Client: The target is a DUF29 family protein from Nostoc: MLNLGLDKLLWLMTQELWDLRRSILDGRYDDALVIVDELELMSRKSYIRNIRSFLIRLIIHLIKNQVEQKLTNSWVASIKGSILEIQDLNLQDNKTSHYVKQGEWEDLLDAAYDAAIDPASAEIFDGLYTPKRLQAMVEKTLIMSVGKDFLNLTYTNSQKSLPGAVDEMLSELPGGQEWQEGK

The starting nanobody, numbered sequentially along its chain, is: QVQLQQSGGGLVQAGGSLRLSCAASGRTFSTNSMGWFRQAPGKEREFVGGINGGDGSTTYADSVRGRFTISRDDAKATVYLQMNSLKPEDTAVYYCATGEGKNFADLWGRKLIWGQGTQVTVSS

The predicted pose of the binder on its target:
Amino acid sequence: MLNLGLDKLLWLMTQELWDLRRSILDGRYDDALVIVDELELMSRKSYIRNIRSFLIRLIIHLIKNQVEQKLTNSWVASIKGSILEIQDLNLQDNKTSHYVKQGEWEDLLDAAYDAAIDPASAEIFDGLYTPKRLQAMVEKTLIMSVGKDFLNLTYTNSQKSLPGAVDEMLSELPGGQEWQEGK
Amino acid sequence: QVQLQQSGGGLVQAGGSLRLSCAASGRTFSTNSMGWFRQAPGKEREFVGGINGGDGSTTYADSVRGRFTISRDDAKATVYLQMNSLKPEDTAVYYCATGEGKNFADLWGRKLIWGQGTQVTVSS
């Protein structure tokens, strides 16, 4: 799947770059601008898809924390890893611009929450709660607000300082002090 | 040791406004997260909105966003819920709660300190 998807993407980008070059050489500048817009959209969609995957993983573990009231080393690794990958993916090649700006997370978080319910339902207490039951138990607004707080750390911290800032926030979640004391 | 005393509430016609107050006694809580919850008859308690203890940012449930506003007066150790454009479905007992820390996640902890509750009734 990944190799087939990457090969198809490379082929499509090669076609678009060839078409762009031809458009310029033929003096068809309106066509060229359409192709530039298409390439920019393709790039943005690819980064957003990857960010979404890590966002879903983050939200799954926030839901688990709310319901089980604990943190494990595995859950901490998942939360930290997701936030670090999101920061890396979200920073454009110029290292100053972002694909998702700080005020643009609401729709992504809402979609990630919806996608996280089934996996979280399967994991919490070994599948004790159905997705419908879990949705009734979870405070969605609080989950999304805490998710946003973790994401905001990616805009105010370098790659070197971010892990420590995430650890500080994790220590303040339910079960965070126990986790720090060696659980 | 810390107690939350609620005030405000009552009966109001649809479209009206009310302001609820939640005053803390005993301890300083200006850095603690504060939340408002409500429970309508026969329904589970639901989160209405909250204020972050650190930066004072607020969050609101979709059902009240744009109509309700949370503010805080640190000198009086009081949090307010301003409710505008009230609807019959806003009828509920409203509770304030404080967490043990500054983050919104403290509002989903098991050991919240709760106010006594304030009835809000919105007639059509």

Consultant: All structures and effects here are computed predictions of the binding interface, not measurements.

Client: What does G54A do to the binder's predicted affinity?

Consultant: Lowers it, so the starting design remains the template. Neither glycine nor alanine at this CDR2 position keeps a steady contact with the target, so the contacts don't explain the drop.

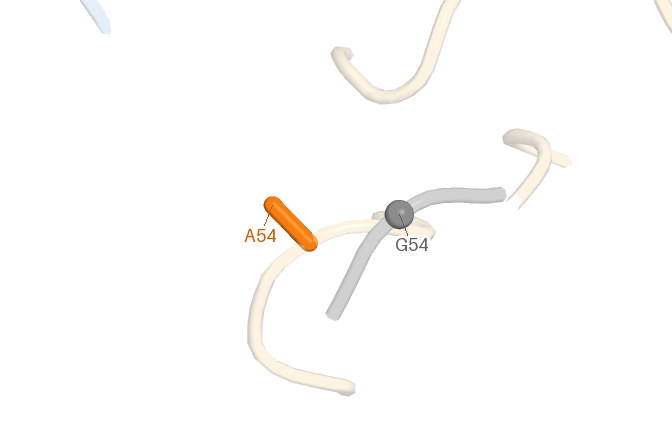
G54A, with no target residue near enough to draw; close-ups show old side chains in gray, new ones in orange and target residues in blue. In every panel, a dashed line is a polar contact in that particular model; only those that persist from model to model count as bonds in the text.

Client: What's the verdict on N52R?

Consultant: Favourable: predicted binding improves. In CDR2, Asn52 only grazes the target's Asp149, whereas the longer, positively charged arginine forms a salt bridge with it. Arg52 joins the template.

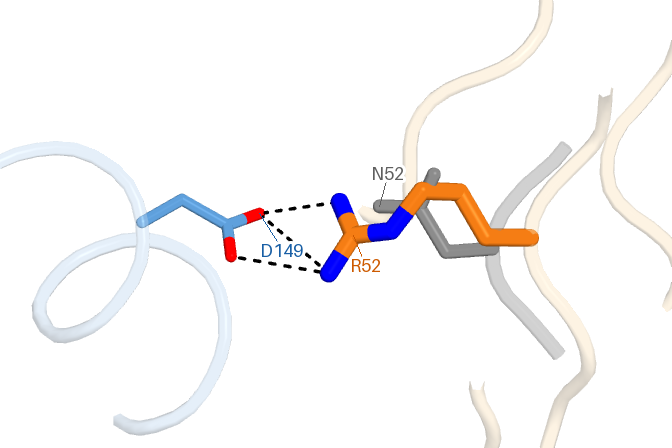
N52R beside the target's Asp149.

Client: Is W108L+R110N expected to increase affinity?

Consultant: Yes, an increase is expected, and both CDR3 mutations carry forward. Leu108 gives up tryptophan's hydrogen bond to the target's Asn65 but still nestles against Gln66, Leu142, Ile143, Val146 and Pro174, a largely hydrophobic patch. Asn110 keeps arginine's contacts with target Gln69, and the binder's Lys102 and Asn103 gain backbone hydrogen bonds to target Glu172. The loop may settle better, though neither mutation can take sole credit.

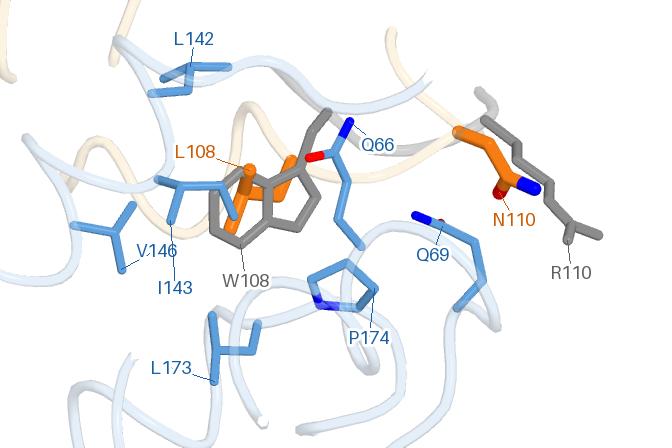
W108L+R110N with target Gln66, Gln69, Leu142, Ile143, Val146 and Pro174.

Client: Does the F104R variant still hold onto the target as well as before?

Consultant: No, it is predicted to hold on far less well. Phe104 in CDR3 rests against the target's Ser145; with arginine there, no reliable bound pose emerges. A flexible, charged chain may be a poor substitute for the ring in this template.

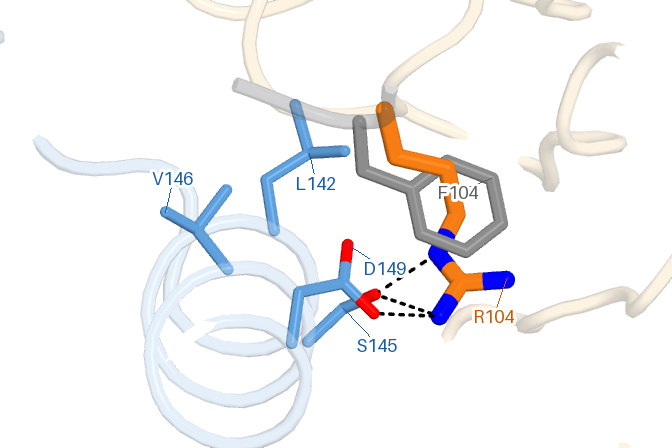
F104R with target Leu142, Ser145, Val146 and Asp149.

Client: What does F104S do to affinity?

Consultant: Lowers it sharply in the prediction, again leaving the binder's placement uncertain. Serine is small and neutral, which suggests that losing the ring's packing matters even when no charge is added.

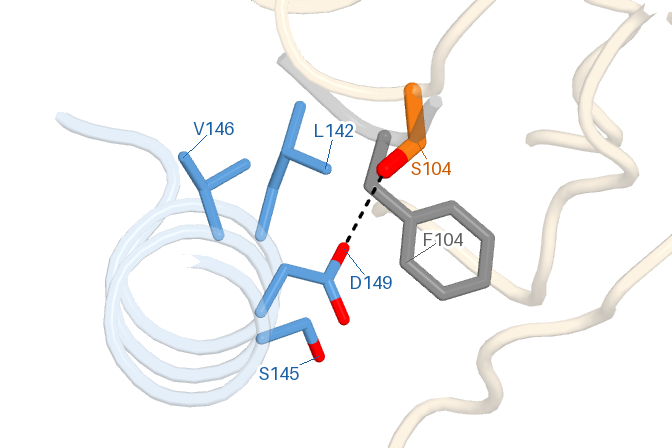
F104S with target Leu142, Ser145, Val146 and Asp149.

Client: What's the verdict on F104R+L108W+N110T?

Consultant: Unfavourable, with much weaker predicted binding. Arg104 adds a hydrogen bond to target Ser145 and a salt bridge to Asp149, Trp108 regains target Asn65, and Thr110 keeps target Gln69. But the binder's Thr59 loses its hydrogen bond to Ser145, and its Lys102 and Ala105 lose contacts with target Glu172. Those losses may outweigh the new bonds.

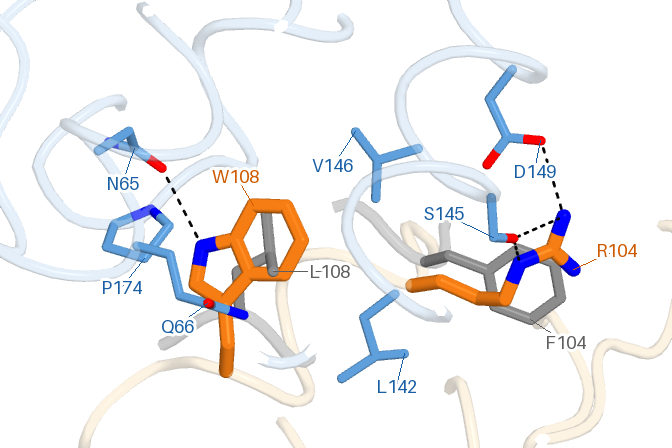
F104R+L108W with target Asn65, Gln66, Ser145 and Asp149.

Client: Is N103F+F104R expected to increase affinity?

Consultant: No; a large decrease is expected, with no dependable pose. Phenylalanine cannot replace Asn103's side-chain hydrogen bond to target Glu172, but F104R is damaging alone, so the share due to N103F is unknown.

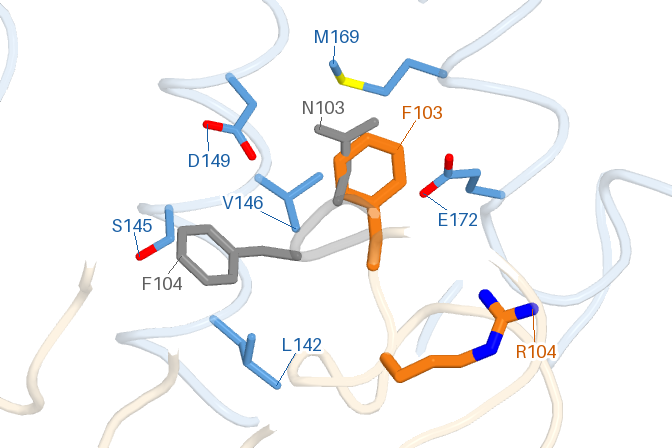
N103F+F104R laid onto the template's pose, near target Ser145, Asp149, Met169 and Glu172.

Client: Does the D106L+L107P+L108Q variant hold on as well as before?

Consultant: No, its modelled grip is far weaker and its position unresolved. Asp106 only brushes target Glu172, but both leucines lie against target Leu142. Proline constrains the backbone and glutamine brings a polar group to a greasy patch; either could contribute.

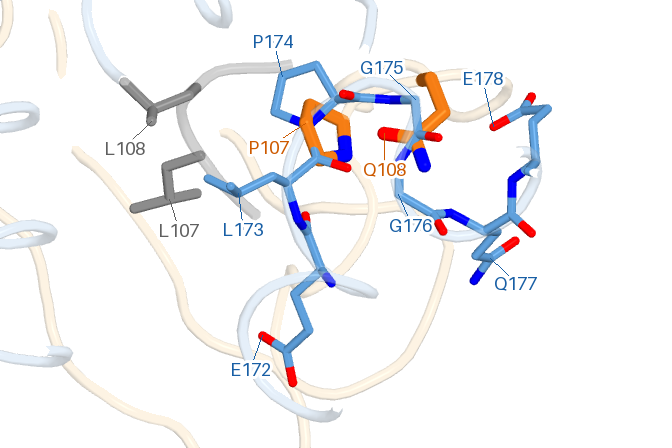
L107P+L108Q laid onto the template's pose, with target residues Glu172 through Glu178.

Client: What does S57D+F104Y+D106A do to predicted affinity?

Consultant: Raises it, and all three enter the template. Tyr104 keeps a ring against target Ser145, adding contact with Leu142 and a backbone hydrogen bond with Asp149. Position 57 in CDR2 still has no steady partner, and Ala106 skims target Glu172 as aspartate does, without the like charge. Elsewhere, the binder's Asn103 gains target Met169, its Ala105 loses target Val146, and its Asp62 no longer sits near the similarly charged target Glu106. Better packing and less repulsion are plausible, but this round doesn't separate them.

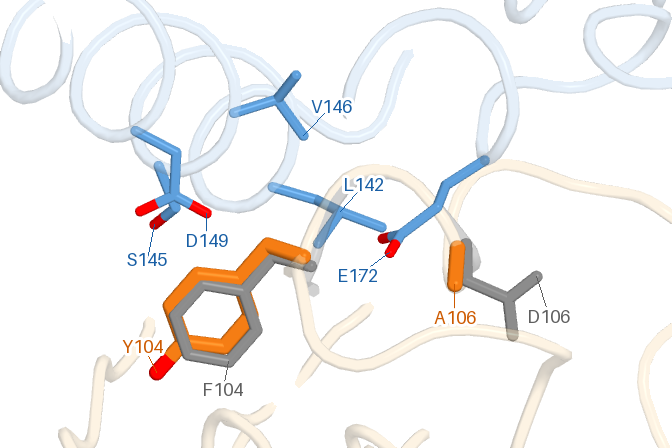
F104Y+D106A with target Leu142, Ser145, Asp149 and Glu172.

Client: What's the verdict on L108I+N110G?

Consultant: Neutral. Predicted binding is about the same, so the template stays. Ile108 covers much the same target patch, trading Ile143 for Leu173. Gly110 loses the packing against target Gln69 but keeps the backbone hydrogen bond, which may be the more useful contact.

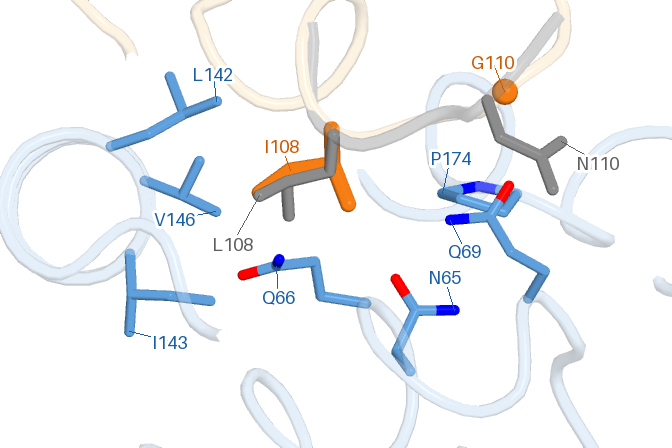
L108I+N110G with target Gln66, Gln69, Leu142, Ile143 and Val146.

Client: Is E100T+A105F+L108Y expected to increase affinity?

Consultant: No; a steep decrease is expected. Thr100 drops a faint contact with target Glu172, while Phe105 adds target Val146 and Met169. Tyr108 bonds to target Asn65 but loses Ile143 and the backbone bond with Gln69. The binder's Lys102 and Asn103 also lose their backbone bonds to Glu172, so the bulkier rings may be pushing the loop out of place.

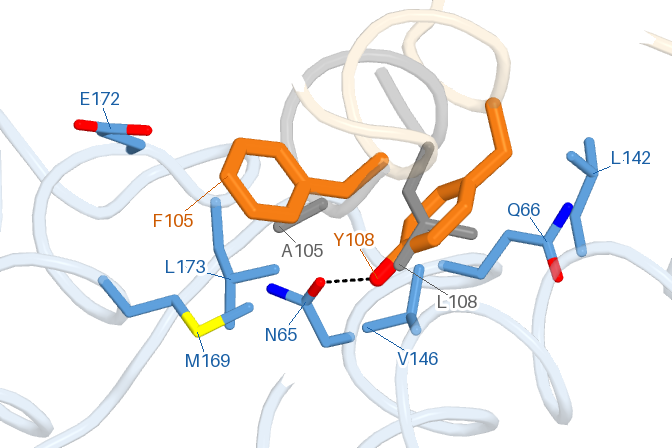
A105F+L108Y with target Asn65, Val146, Met169, Glu172 and Leu173.

Client: Does the E100H+K102A variant hold on as well as before?

Consultant: Yes, about as well by prediction, and the template is unchanged. Where Glu100 hardly reaches target Glu172, His100 meets target Gln177 and hydrogen-bonds to it. Ala102 retains the backbone bond to Glu172, which doesn't need lysine's side chain.

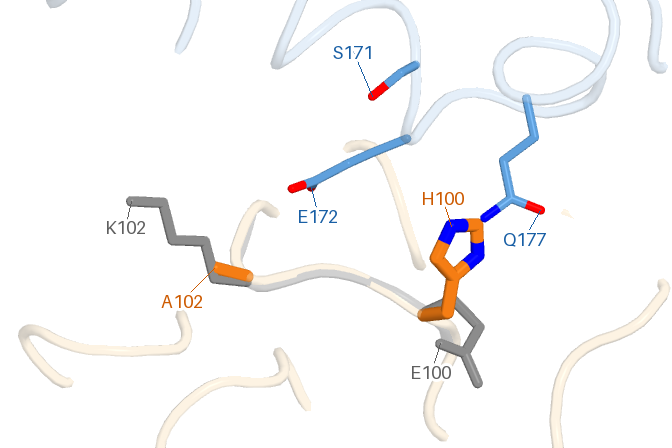
E100H+K102A with target Ser171, Glu172 and Gln177.

Client: What does G101P+Y104K do to predicted affinity?

Consultant: Lowers it greatly, leaving no trustworthy pose. Gly101 scarcely touches target Glu172, but proline could distort the loop, while lysine removes the ring lying against target Leu142 and Ser145. This round alone can't apportion the loss.

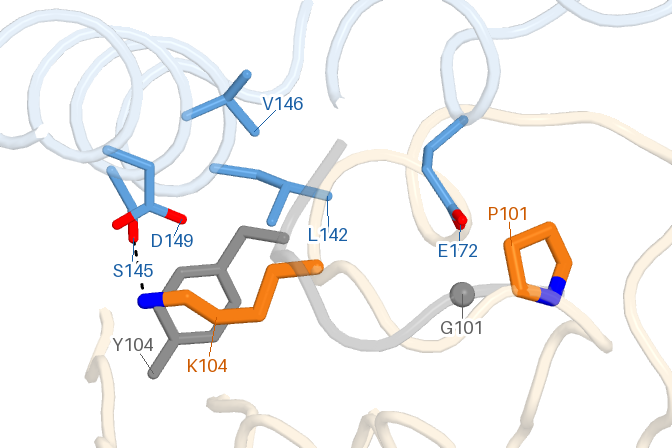
G101P+Y104K with target Leu142, Ser145, Asp149 and Glu172.

Client: What's the verdict on G101H+G109S?

Consultant: Neutral: computed binding is essentially unchanged, and neither is kept. His101 gains packing against target Glu172 and Gln177, perhaps offset by the binder's Lys102 losing its backbone bond to Glu172. Ser109, like glycine, only skirts target Gln69 and Pro174.

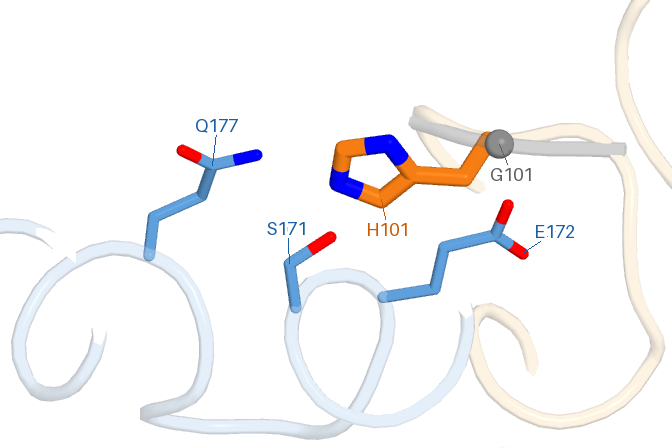
G101H with target Ser171, Glu172 and Gln177.

Client: Is Y104D expected to increase affinity?

Consultant: No; a decrease is expected. Asp104 still touches target Leu142 and Ser145, even hydrogen-bonding to the serine, but loses the backbone bond with target Asp149 and puts a negative charge beside it. Repulsion is a likely cause.

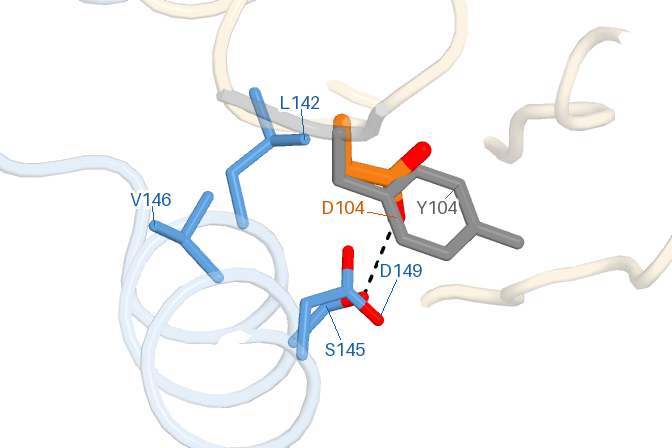
Y104D with target Leu142, Ser145, Val146 and Asp149.

Client: Does the G101R+L107V variant hold on as well as before?

Consultant: No, its predicted hold is much poorer, with no convincing bound arrangement. Valine may be too short to match Leu107's contact with target Leu142, or arginine may crowd the loop where glycine fits. The two effects aren't separated.

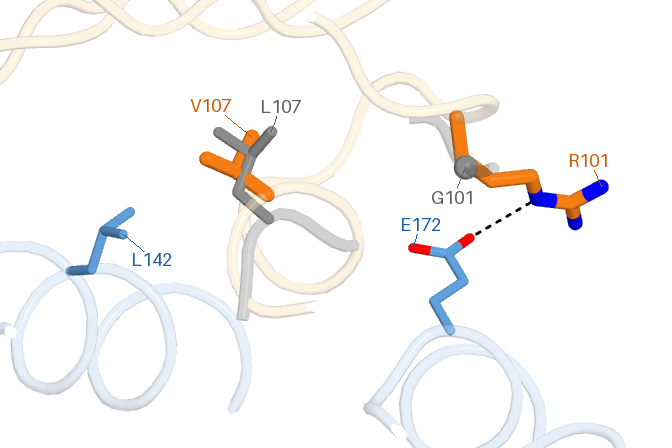
G101R+L107V with target Leu142 and Glu172.

Client: What does Y104K alone do to affinity?

Consultant: Nothing meaningful; predicted affinity holds steady, and Tyr104 stays. Lysine exchanges the ring's contacts for a hydrogen bond to target Ser145 and a salt bridge with Asp149, while the binder's Thr59 loses its own bond to Ser145. So a ring isn't essential in this template, and the G101P+Y104K loss probably involves the proline. The contacts don't explain why arginine fares so much worse in the earlier template.

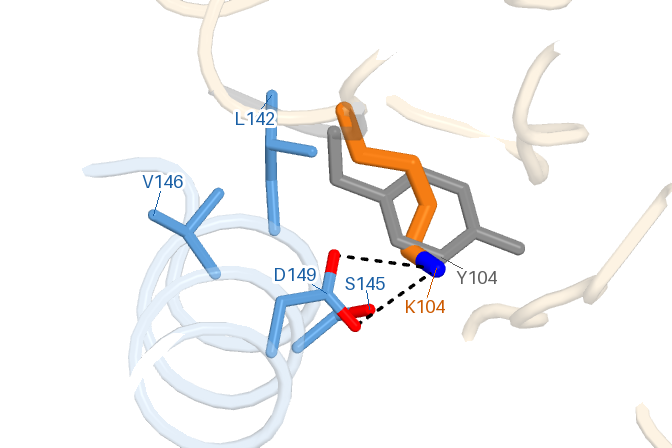
Y104K with target Leu142, Ser145, Val146 and Asp149.

Client: What's the verdict on L107P?

Consultant: Unfavourable, with far weaker predicted binding and no settled pose. Proline removes the leucine side chain that meets target Leu142 and may also kink CDR3. That alone could account for the D106L+L107P+L108Q result.

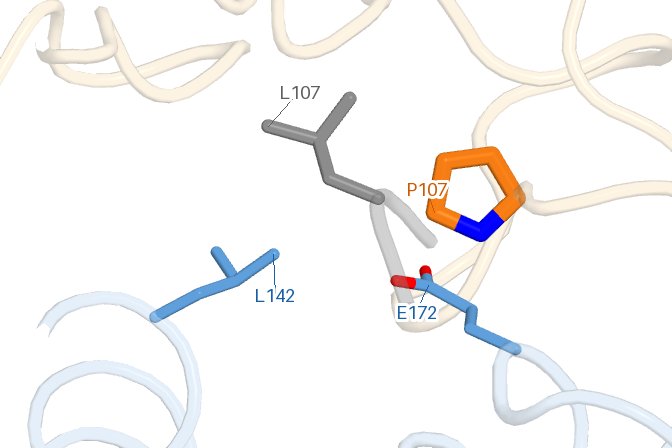
L107P laid onto the template's pose, near target Leu142 and Glu172.

Client: Which design comes out best overall?

Consultant: The one carrying N52R+S57D+F104Y+D106A+W108L+R110N. It has a confidently modelled interface and is predicted to bind far better than the start: QVQLQQSGGGLVQAGGSLRLSCAASGRTFSTNSMGWFRQAPGKEREFVGGIRGGDGDTTYADSVRGRFTISRDDAKATVYLQMNSLKPEDTAVYYCATGEGKNYAALLGNKLIWGQGTQVTVSS

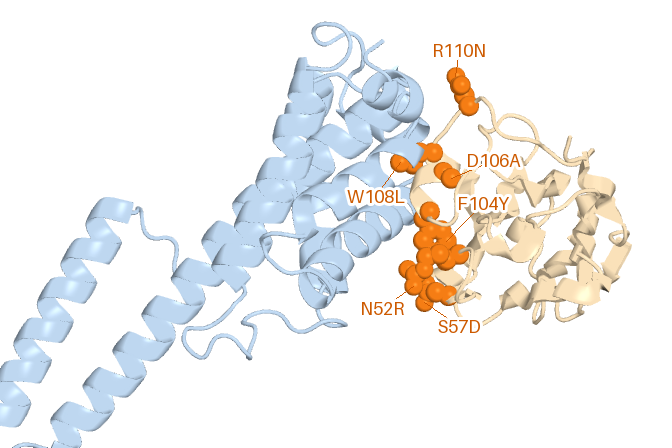
The whole final complex, with the target pale blue, the binder pale orange and side chains that differ from the start as orange spheres.

Client: What does this target want from a binder?

Consultant: The predictions favour aliphatic side chains on the target's hydrophobic patch around Leu142 and Val146: leucine at binder position 107, and leucine or isoleucine at 108. They favour Arg52 opposite target Asp149, and at 104 either an aromatic ring against target Ser145 or, in the final template, a lysine reaching Asp149.

They also favour keeping CDR3's hydrogen bonds, from positions 102 and 103 to target Glu172 and from 108 and 110 to target Gln69. Most involve backbone, and the side chains at 102 and 110 can vary. The binder's Glu44, Phe47 and Thr59, all unmutated here, add support: a salt bridge to target Arg133, packing against target Glu139, Thr141 and Leu142, and a hydrogen bond to target Ser145, respectively.

The predictions disfavour aspartate, serine or arginine at 104, proline at 107 and probably at 101, and possibly bulky rings at 105 and 108 together. Extra contacts seem to bring little when they cost the loop its existing hydrogen bonds.